The binder covers a surface made mostly of loops on a phage tail protein from Erysipelotrichales, with a few helix and strand residues also at the site. The target sequence, which may be a single domain of the protein, is: MNIEYIVKLDGRILPHVTACTSGINDLVSDKSGRITASGKMVRYMIDRIPSLKLEFAVMPQEEMQPLLESLAKPSFEVEWFVPELGVYKKQQFYCGEHVPKIKSTSPLLYDAMSIELIPYEGSKGW

The starting design is a helical minibinder of 63 residues: SRMKEIIWSNFLRASAIMFTAIVNAIEELGEKTGDKELADRLLNLAIEMHASSKKEFKRLLDQ

The predicted pose of the binder on its target:
């Protein structure tokens, strides 16, 4: 199976992406727990929460700046390939901490960086 | 179009790979020769070529 792009942000293919780590975390109820008498774990599933980490290669200022401006928005639409489903999904995310690393100053270049994207909502049943 | 999107994606991937390789090669050259001024000039050229090729490819693709 082939895919044509790694990730889109607000409908645009992100350049310089070297890796996209897609994960799913279960959100379980506070009523979940281990039953003392039997030792059995009971899990009450509320939702499945996607997690997303993007890694970028070296970039010049012209490409880094619009990326950072997009990531600074309160939320943005991310489309990524979900390995568990074998399809692309679109959801609203916000960026956690991102720290651009200067590689050189003359000329200005940014080294590889990693960002974590945090979903605004859960999977909504996918 | 879907075809233009596929072509653009492939170009962006290839362009990023080439740019990274060129930057790494120039920096290695600068370190081994000790000629920082030449390395900086070559990095500026690489940035200009990267920007120009991306701009021209996009222009031709959108025709």
């Amino acid at each position: 199976m082939n895919i044509e792009y790694i990730v889109k942000l607000d409908g645009r293919i992100l350049p310089h992406v070297t890796a996209c780590t897609s994960g799913i975390n279960d959100l379980v109820s506070d009523k979940s727990g281990r039953i003392t008498a039997s030792g059995k774990m009971v899990r009450y599933m509320i939702d499945r929460i996607p997690s997303l980490k993007l890694e970028f290669a070296v970039m010049p200022q012209e490409e880094m700046q619009p990326l950072l401006e997009s990531l600074a928005k309160p939320s943005f639409e991310v489309e990524w390939f979900v390995p568990e489903l074998g399809v692309y999904k679109k959801q609203q995310f916000y960026c956690g901490e991102h720290v651009p690393k200067i590689k050189s100053t003359s000329p200005l270049l940014y080294d590889a960086m990693s960002i974590e994207l945090i979903p605004y909502e859960g999977s909504k049943g996918w | 179009s879907r075809m233009k999107e596929i072509i653009w994606s492939n170009f962006l991937r290839a362009s990023a790979i080439m740019f990274t390789a060129i930057v790494n090669a120039i920096e290695e050259l600068g370190e081994k020769t000790g000629d920082k001024e030449l390395a900086d000039r070559l990095l500026n050229l690489a940035i200009e070529m990267h920007a120009s090729s991306k701009k021209e490819f996009k222009r031709l693709l959108d025709q």

All structures and outcomes are computed, with each effect judged from a predicted interface and nothing measured in the lab. Each step edits the incumbent, the best binder so far.

## Step 1: D40E

D40E ranks about level with the starting design, which remains the incumbent. The edit lengthens an acidic side chain in helix 2, but neither version is placed reliably enough to compare contacts.

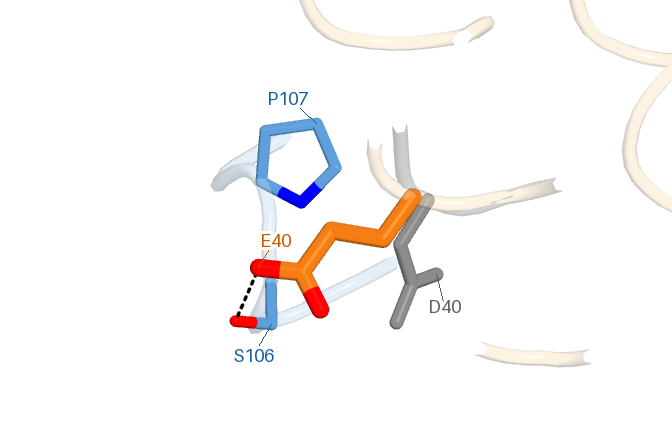
D40E near target S106 and P107, with the old side chain in gray, the new one in orange and target residues in blue. In every panel, a dashed line is a polar contact in that particular model; the text follows the consensus of the predictions, so the two can differ.

## Step 2: D40P and L43R

Together, D40P and L43R underperform in silico and are dropped. There is still no dependable pose to interpret. Proline may strain helix 2, and arginine adds charge at a hydrophobic position, but their effects cannot be separated.

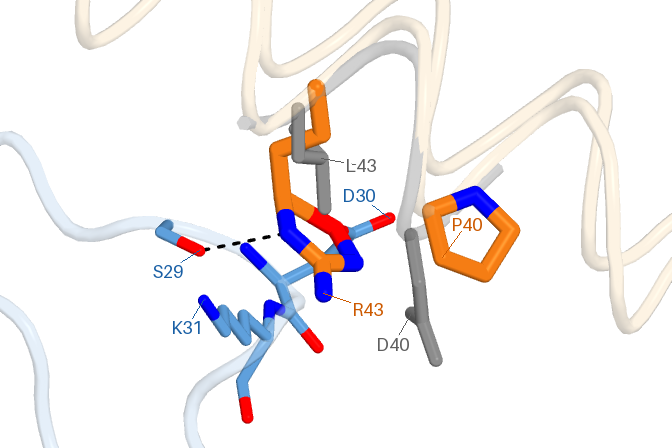
L43R and D40P with target S29, D30 and K31, the old binder overlaid on the new pose.

## Step 3: N44R

N44R is computed to be favorable and joins the incumbent. The binder now takes a well-defined position, with R44 in helix 2 hydrogen bonding to target S106 and resting against target P107. Arginine's length probably lets it reach this loop, offering both a polar tip and a nonpolar stem.

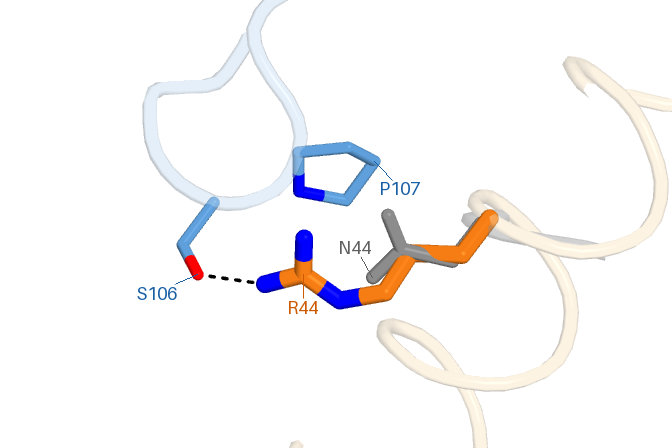
N44R beside target S106 and P107.

## Step 4: E5I and A51E

With E5I and A51E, predicted affinity is lower, and the pose becomes uncertain. Isoleucine cannot keep the salt bridge between binder E5, in helix 1, and target K8. Binder A51, in helix 2, only grazes target E62, so a glutamate there may be repelled. Either edit could be responsible.

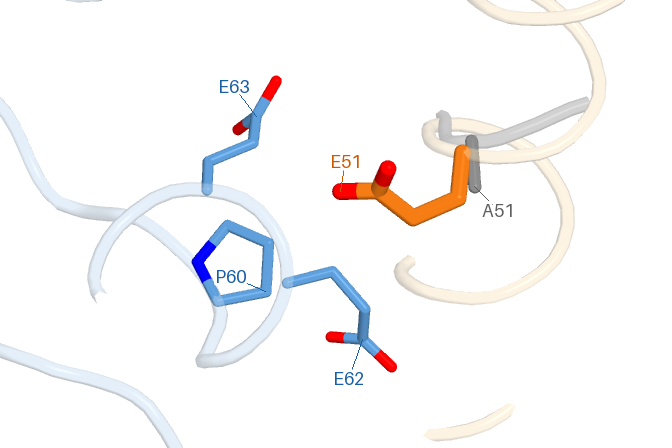
A51E with target P60, E62 and E63.

## Step 5: V23A

V23A ranks lower than the incumbent. Binder V23, in helix 1, lies against target L109, and the alanine variant has no reliable placement. Removing two methyl groups likely leaves a gap in the hydrophobic packing.

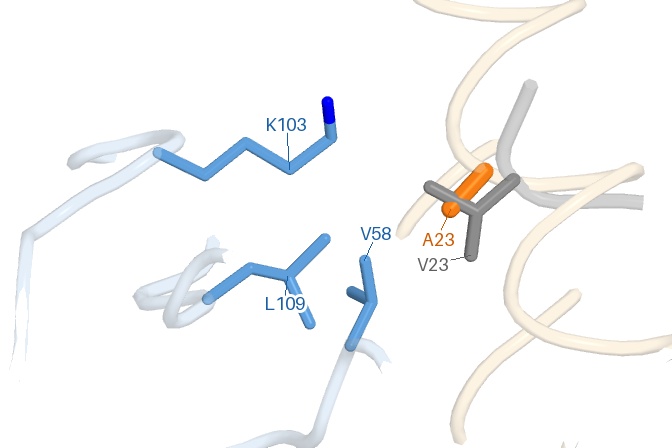
V23A among target V58, K103 and L109.

## Step 6: R2K and E5M

The pair R2K and E5M is inferior by the score. In the incumbent, binder R2 and E5 form salt bridges with target E4 and K8, respectively; the variant's pose is unresolved. Lysine keeps the charge with less reach, while methionine removes it, so either pairing may suffer.

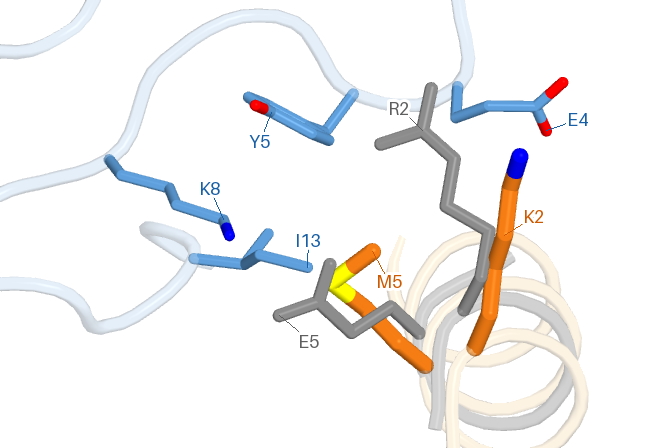
E5M and R2K with target E4, Y5, K8 and I13.

## Step 7: E5L and R44Y

Combining E5L with R44Y is computed to be unfavorable, and the binder is no longer confidently placed. Leucine cannot form the salt bridge to target K8, and a rigid tyrosine may fit target S106 and P107 less well than arginine. Neither effect is isolated.

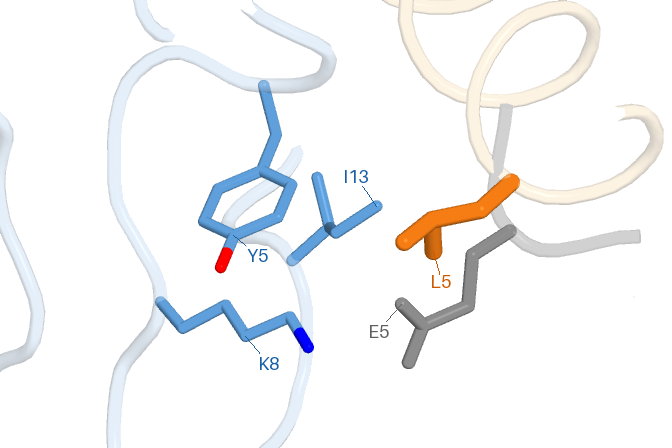
E5L near target Y5, K8 and I13.

## Step 8: T20E and D40E

The design with T20E and D40E outperforms the incumbent in silico, and both edits carry forward. In helix 1, binder T20 only brushes target A57 and V58, whereas E20 packs against both and hydrogen bonds to the V58 backbone. Binder E40 keeps the aspartate's contact with target S106 and adds a hydrogen bond to it.

Nearer the binder's N-terminus, S9 shifts its hydrogen bond from the backbone of target E4 to that of target Y5. Binder E5 gains contact with target I13 as binder L12 loses it, and binder R2 now sits near the like-charged target K8.

Longer reach plausibly helps at both edited positions. D40E alone makes no clear difference in step 1, but that design lacks R44, so the credit here stays with the pair.

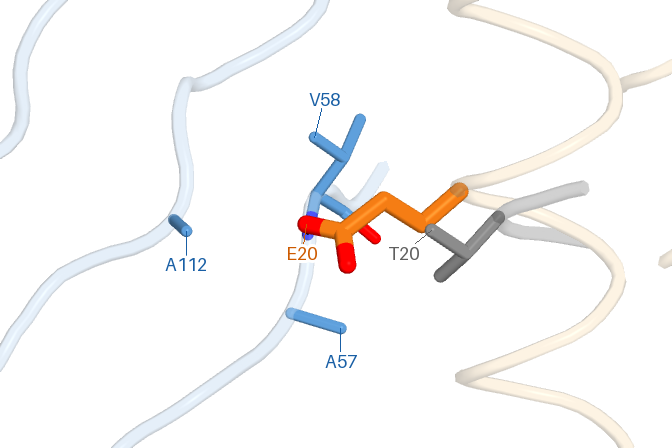
T20E with target A57, V58 and A112.

## Step 9: E27Q

Predicted affinity is higher with E27Q, and this design becomes the incumbent. Binder E27, in helix 1, lies against target K103 and forms a salt bridge with it. Q27 keeps the packing and hydrogen bonds to both the lysine's side chain and its backbone. An amide can donate as well as accept hydrogen bonds, which may outweigh the lost charge pair.

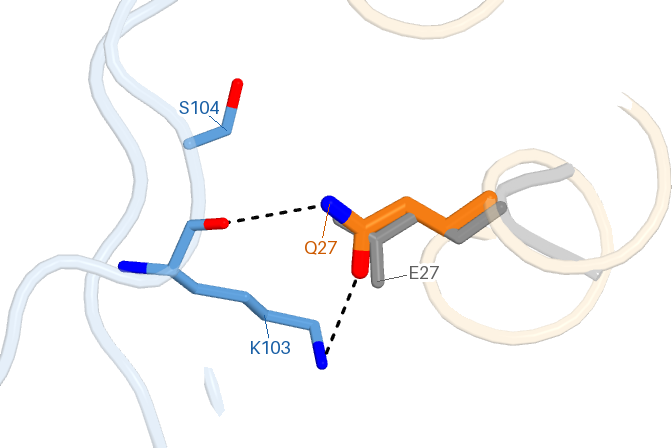
E27Q beside target K103 and S104.

## Step 10: R13L

R13L ranks lower. Binder R13, in helix 1, rests on target Y5 and hydrogen bonds to its backbone, while leucine touches target I6 instead. Binder S9 gains contacts with target E4 and Y5, but binder W8 loses target I13. The new contacts apparently do not make up for the old.

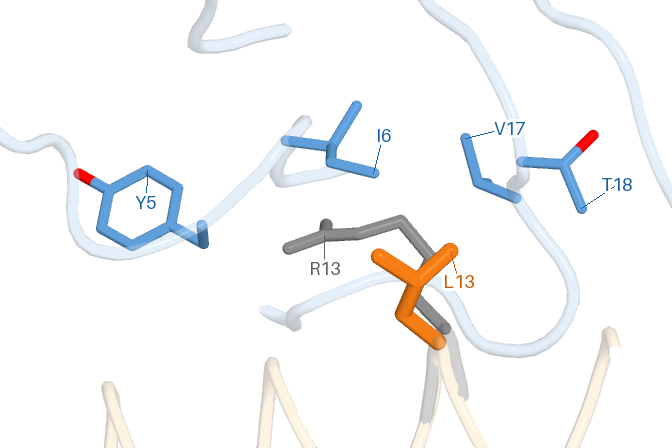
R13L with target Y5, I6, V17 and T18.

## Step 11: I6R

I6R underperforms in silico. Both side chains contact target E4 from helix 1, and arginine forms no salt bridge despite the opposite charge. Binder S9 gains packing against target Y5 while binder R13 loses both its contacts there, so the cost may be indirect.

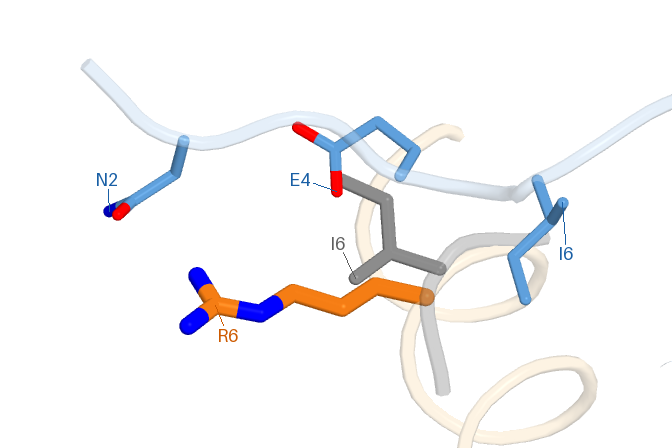
Binder edit I6R near target N2, E4 and I6.

## Step 12: E20H

E20H is computed to be strongly unfavorable. Histidine keeps the packing against target A57 and V58 and the hydrogen bond to the V58 backbone, so local contacts do not explain the drop. Losses farther away may contribute: binder W8 leaves target I13, and binder R13 leaves target Y5.

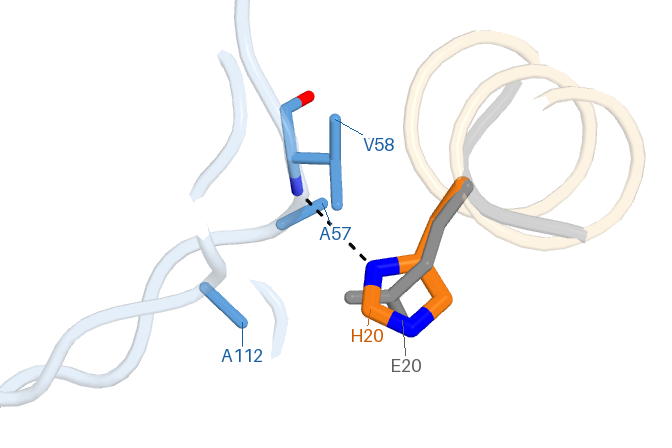
E20H with target A57, V58 and A112.

## Step 13: R13I and R44V

With R13I and R44V, predicted affinity is far lower. Binder I13 touches target I6 in place of Y5, and binder V44 still meets target P107 but cannot hydrogen bond to target S106. Binder E40 also loses its bond to that serine, and binder W8 loses target I13, although binder S9 gains packing against target Y5. Losing polar contacts on both helices at once may explain the size of the drop.

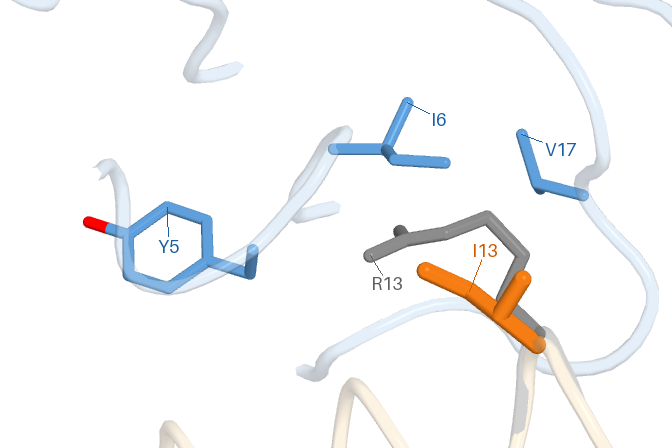
R13I near target Y5, I6 and V17.

## Step 14: L12M

L12M is inferior by the score. Either side chain sits against target P15 from helix 1, but with methionine, binder R13 loses its hydrogen bond to the target Y5 backbone. Branched leucine may position this part of the helix better.

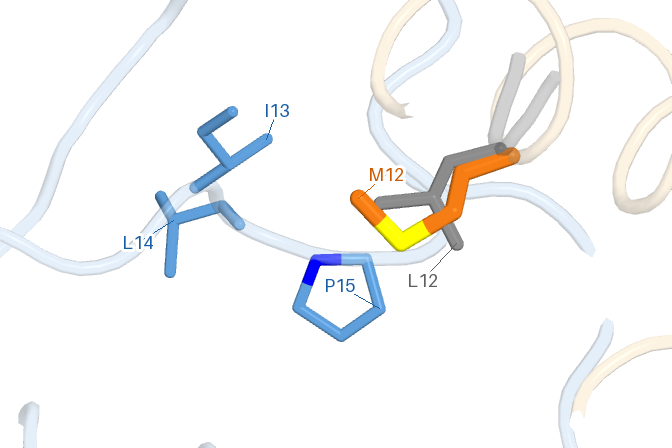
L12M beside target I13, L14 and P15.

## Step 15: R44S

R44S ranks lower. Serine hardly reaches target P107, and the hydrogen bonds from binder positions 44 and 40 to target S106 both disappear. This single edit supports the inference that position 44 needs a long side chain with a polar end.

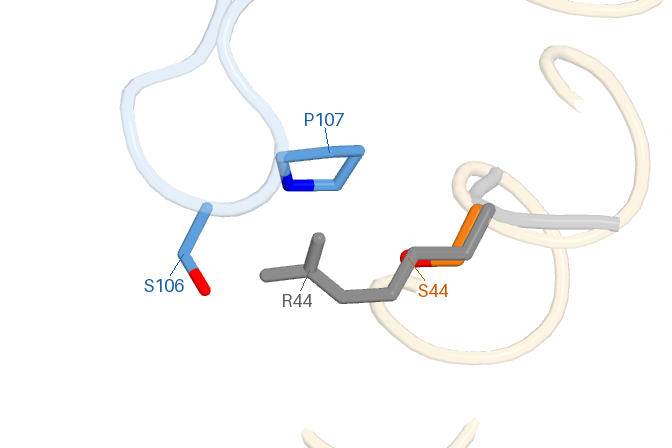
R44S with target S106 and P107.

## Step 16: I6K

I6K is computed to be unfavorable. Like arginine, lysine keeps contact with target E4 without forming a salt bridge. Binder S9 again gains packing against target Y5 as binder R13 loses its hold there, and binder W8 parts from target I13. A long cation here seems to unsettle neighboring contacts.

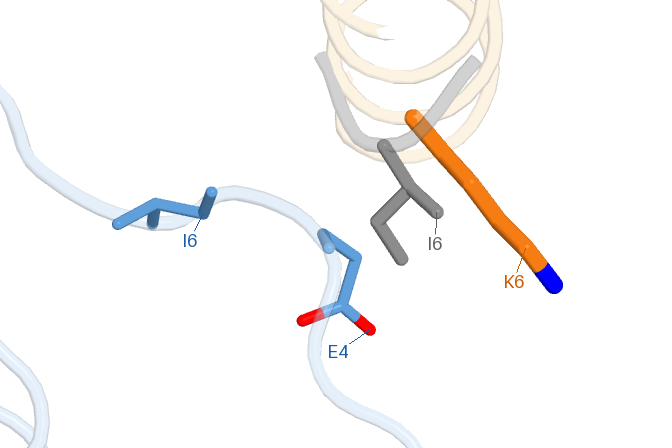
Binder edit I6K near target E4 and I6.

## Step 17: F19K

F19K underperforms in silico by a wide margin. Binder F19, in helix 1, nestles among target V58, M59, P60 and L109, while the lysine variant has no trustworthy pose. Replacing an aromatic ring with a charge in this nonpolar patch is the likely cause.

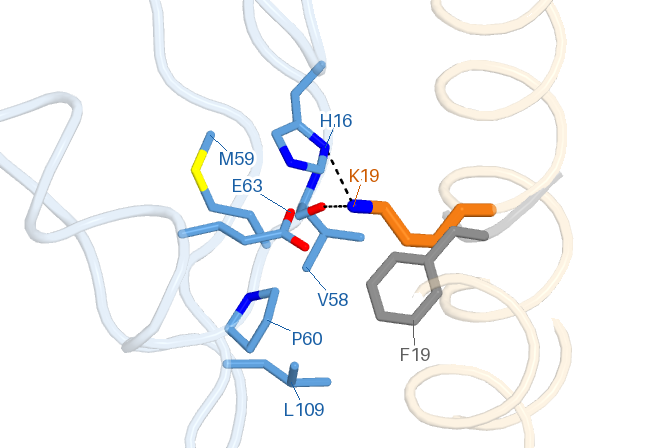
F19K among target H16, V58, M59, P60, E63 and L109.

## The resulting design

The best design comes from step 9, carries T20E, E27Q, D40E and N44R, and ranks far higher than the start. Its sequence is: SRMKEIIWSNFLRASAIMFEAIVNAIQELGEKTGDKELAERLLRLAIEMHASSKKEFKRLLDQ

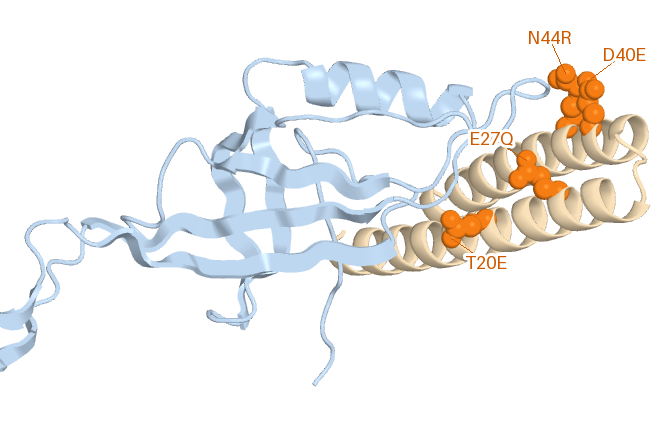
The whole final complex, with the target in pale blue, the binder in pale orange and side chains that differ from the start as orange spheres.

## What the predictions favor

The predictions favor a hydrophobic center. Binder F19 and V23 cover the patch around target V58 and L109, and appear to need nonpolar bulk. Binder L43 and I47 extend the packing to target P107, though neither is tested alone.

Around that center, the preferred side chains are long and polar enough to hydrogen bond with the target's loops. Binder R13, E20 and Q27 reach the backbones of target Y5, V58 and K103, respectively, while binder E40 and R44 share target S106. Binder I6 and L12 supply packing and may help keep R13 in place. Binder E5 pairs with target K8, although it is only ever replaced alongside another edit.

For higher predicted affinity, avoid lysine at binder position 19, histidine at 20, a smaller side chain at 23 or 44, an aliphatic one at 13, methionine at 12 and a cation at 6. Opposite charge alone is a weak guide on this surface: the predictions prefer neutral glutamine beside target K103 and isoleucine beside target E4.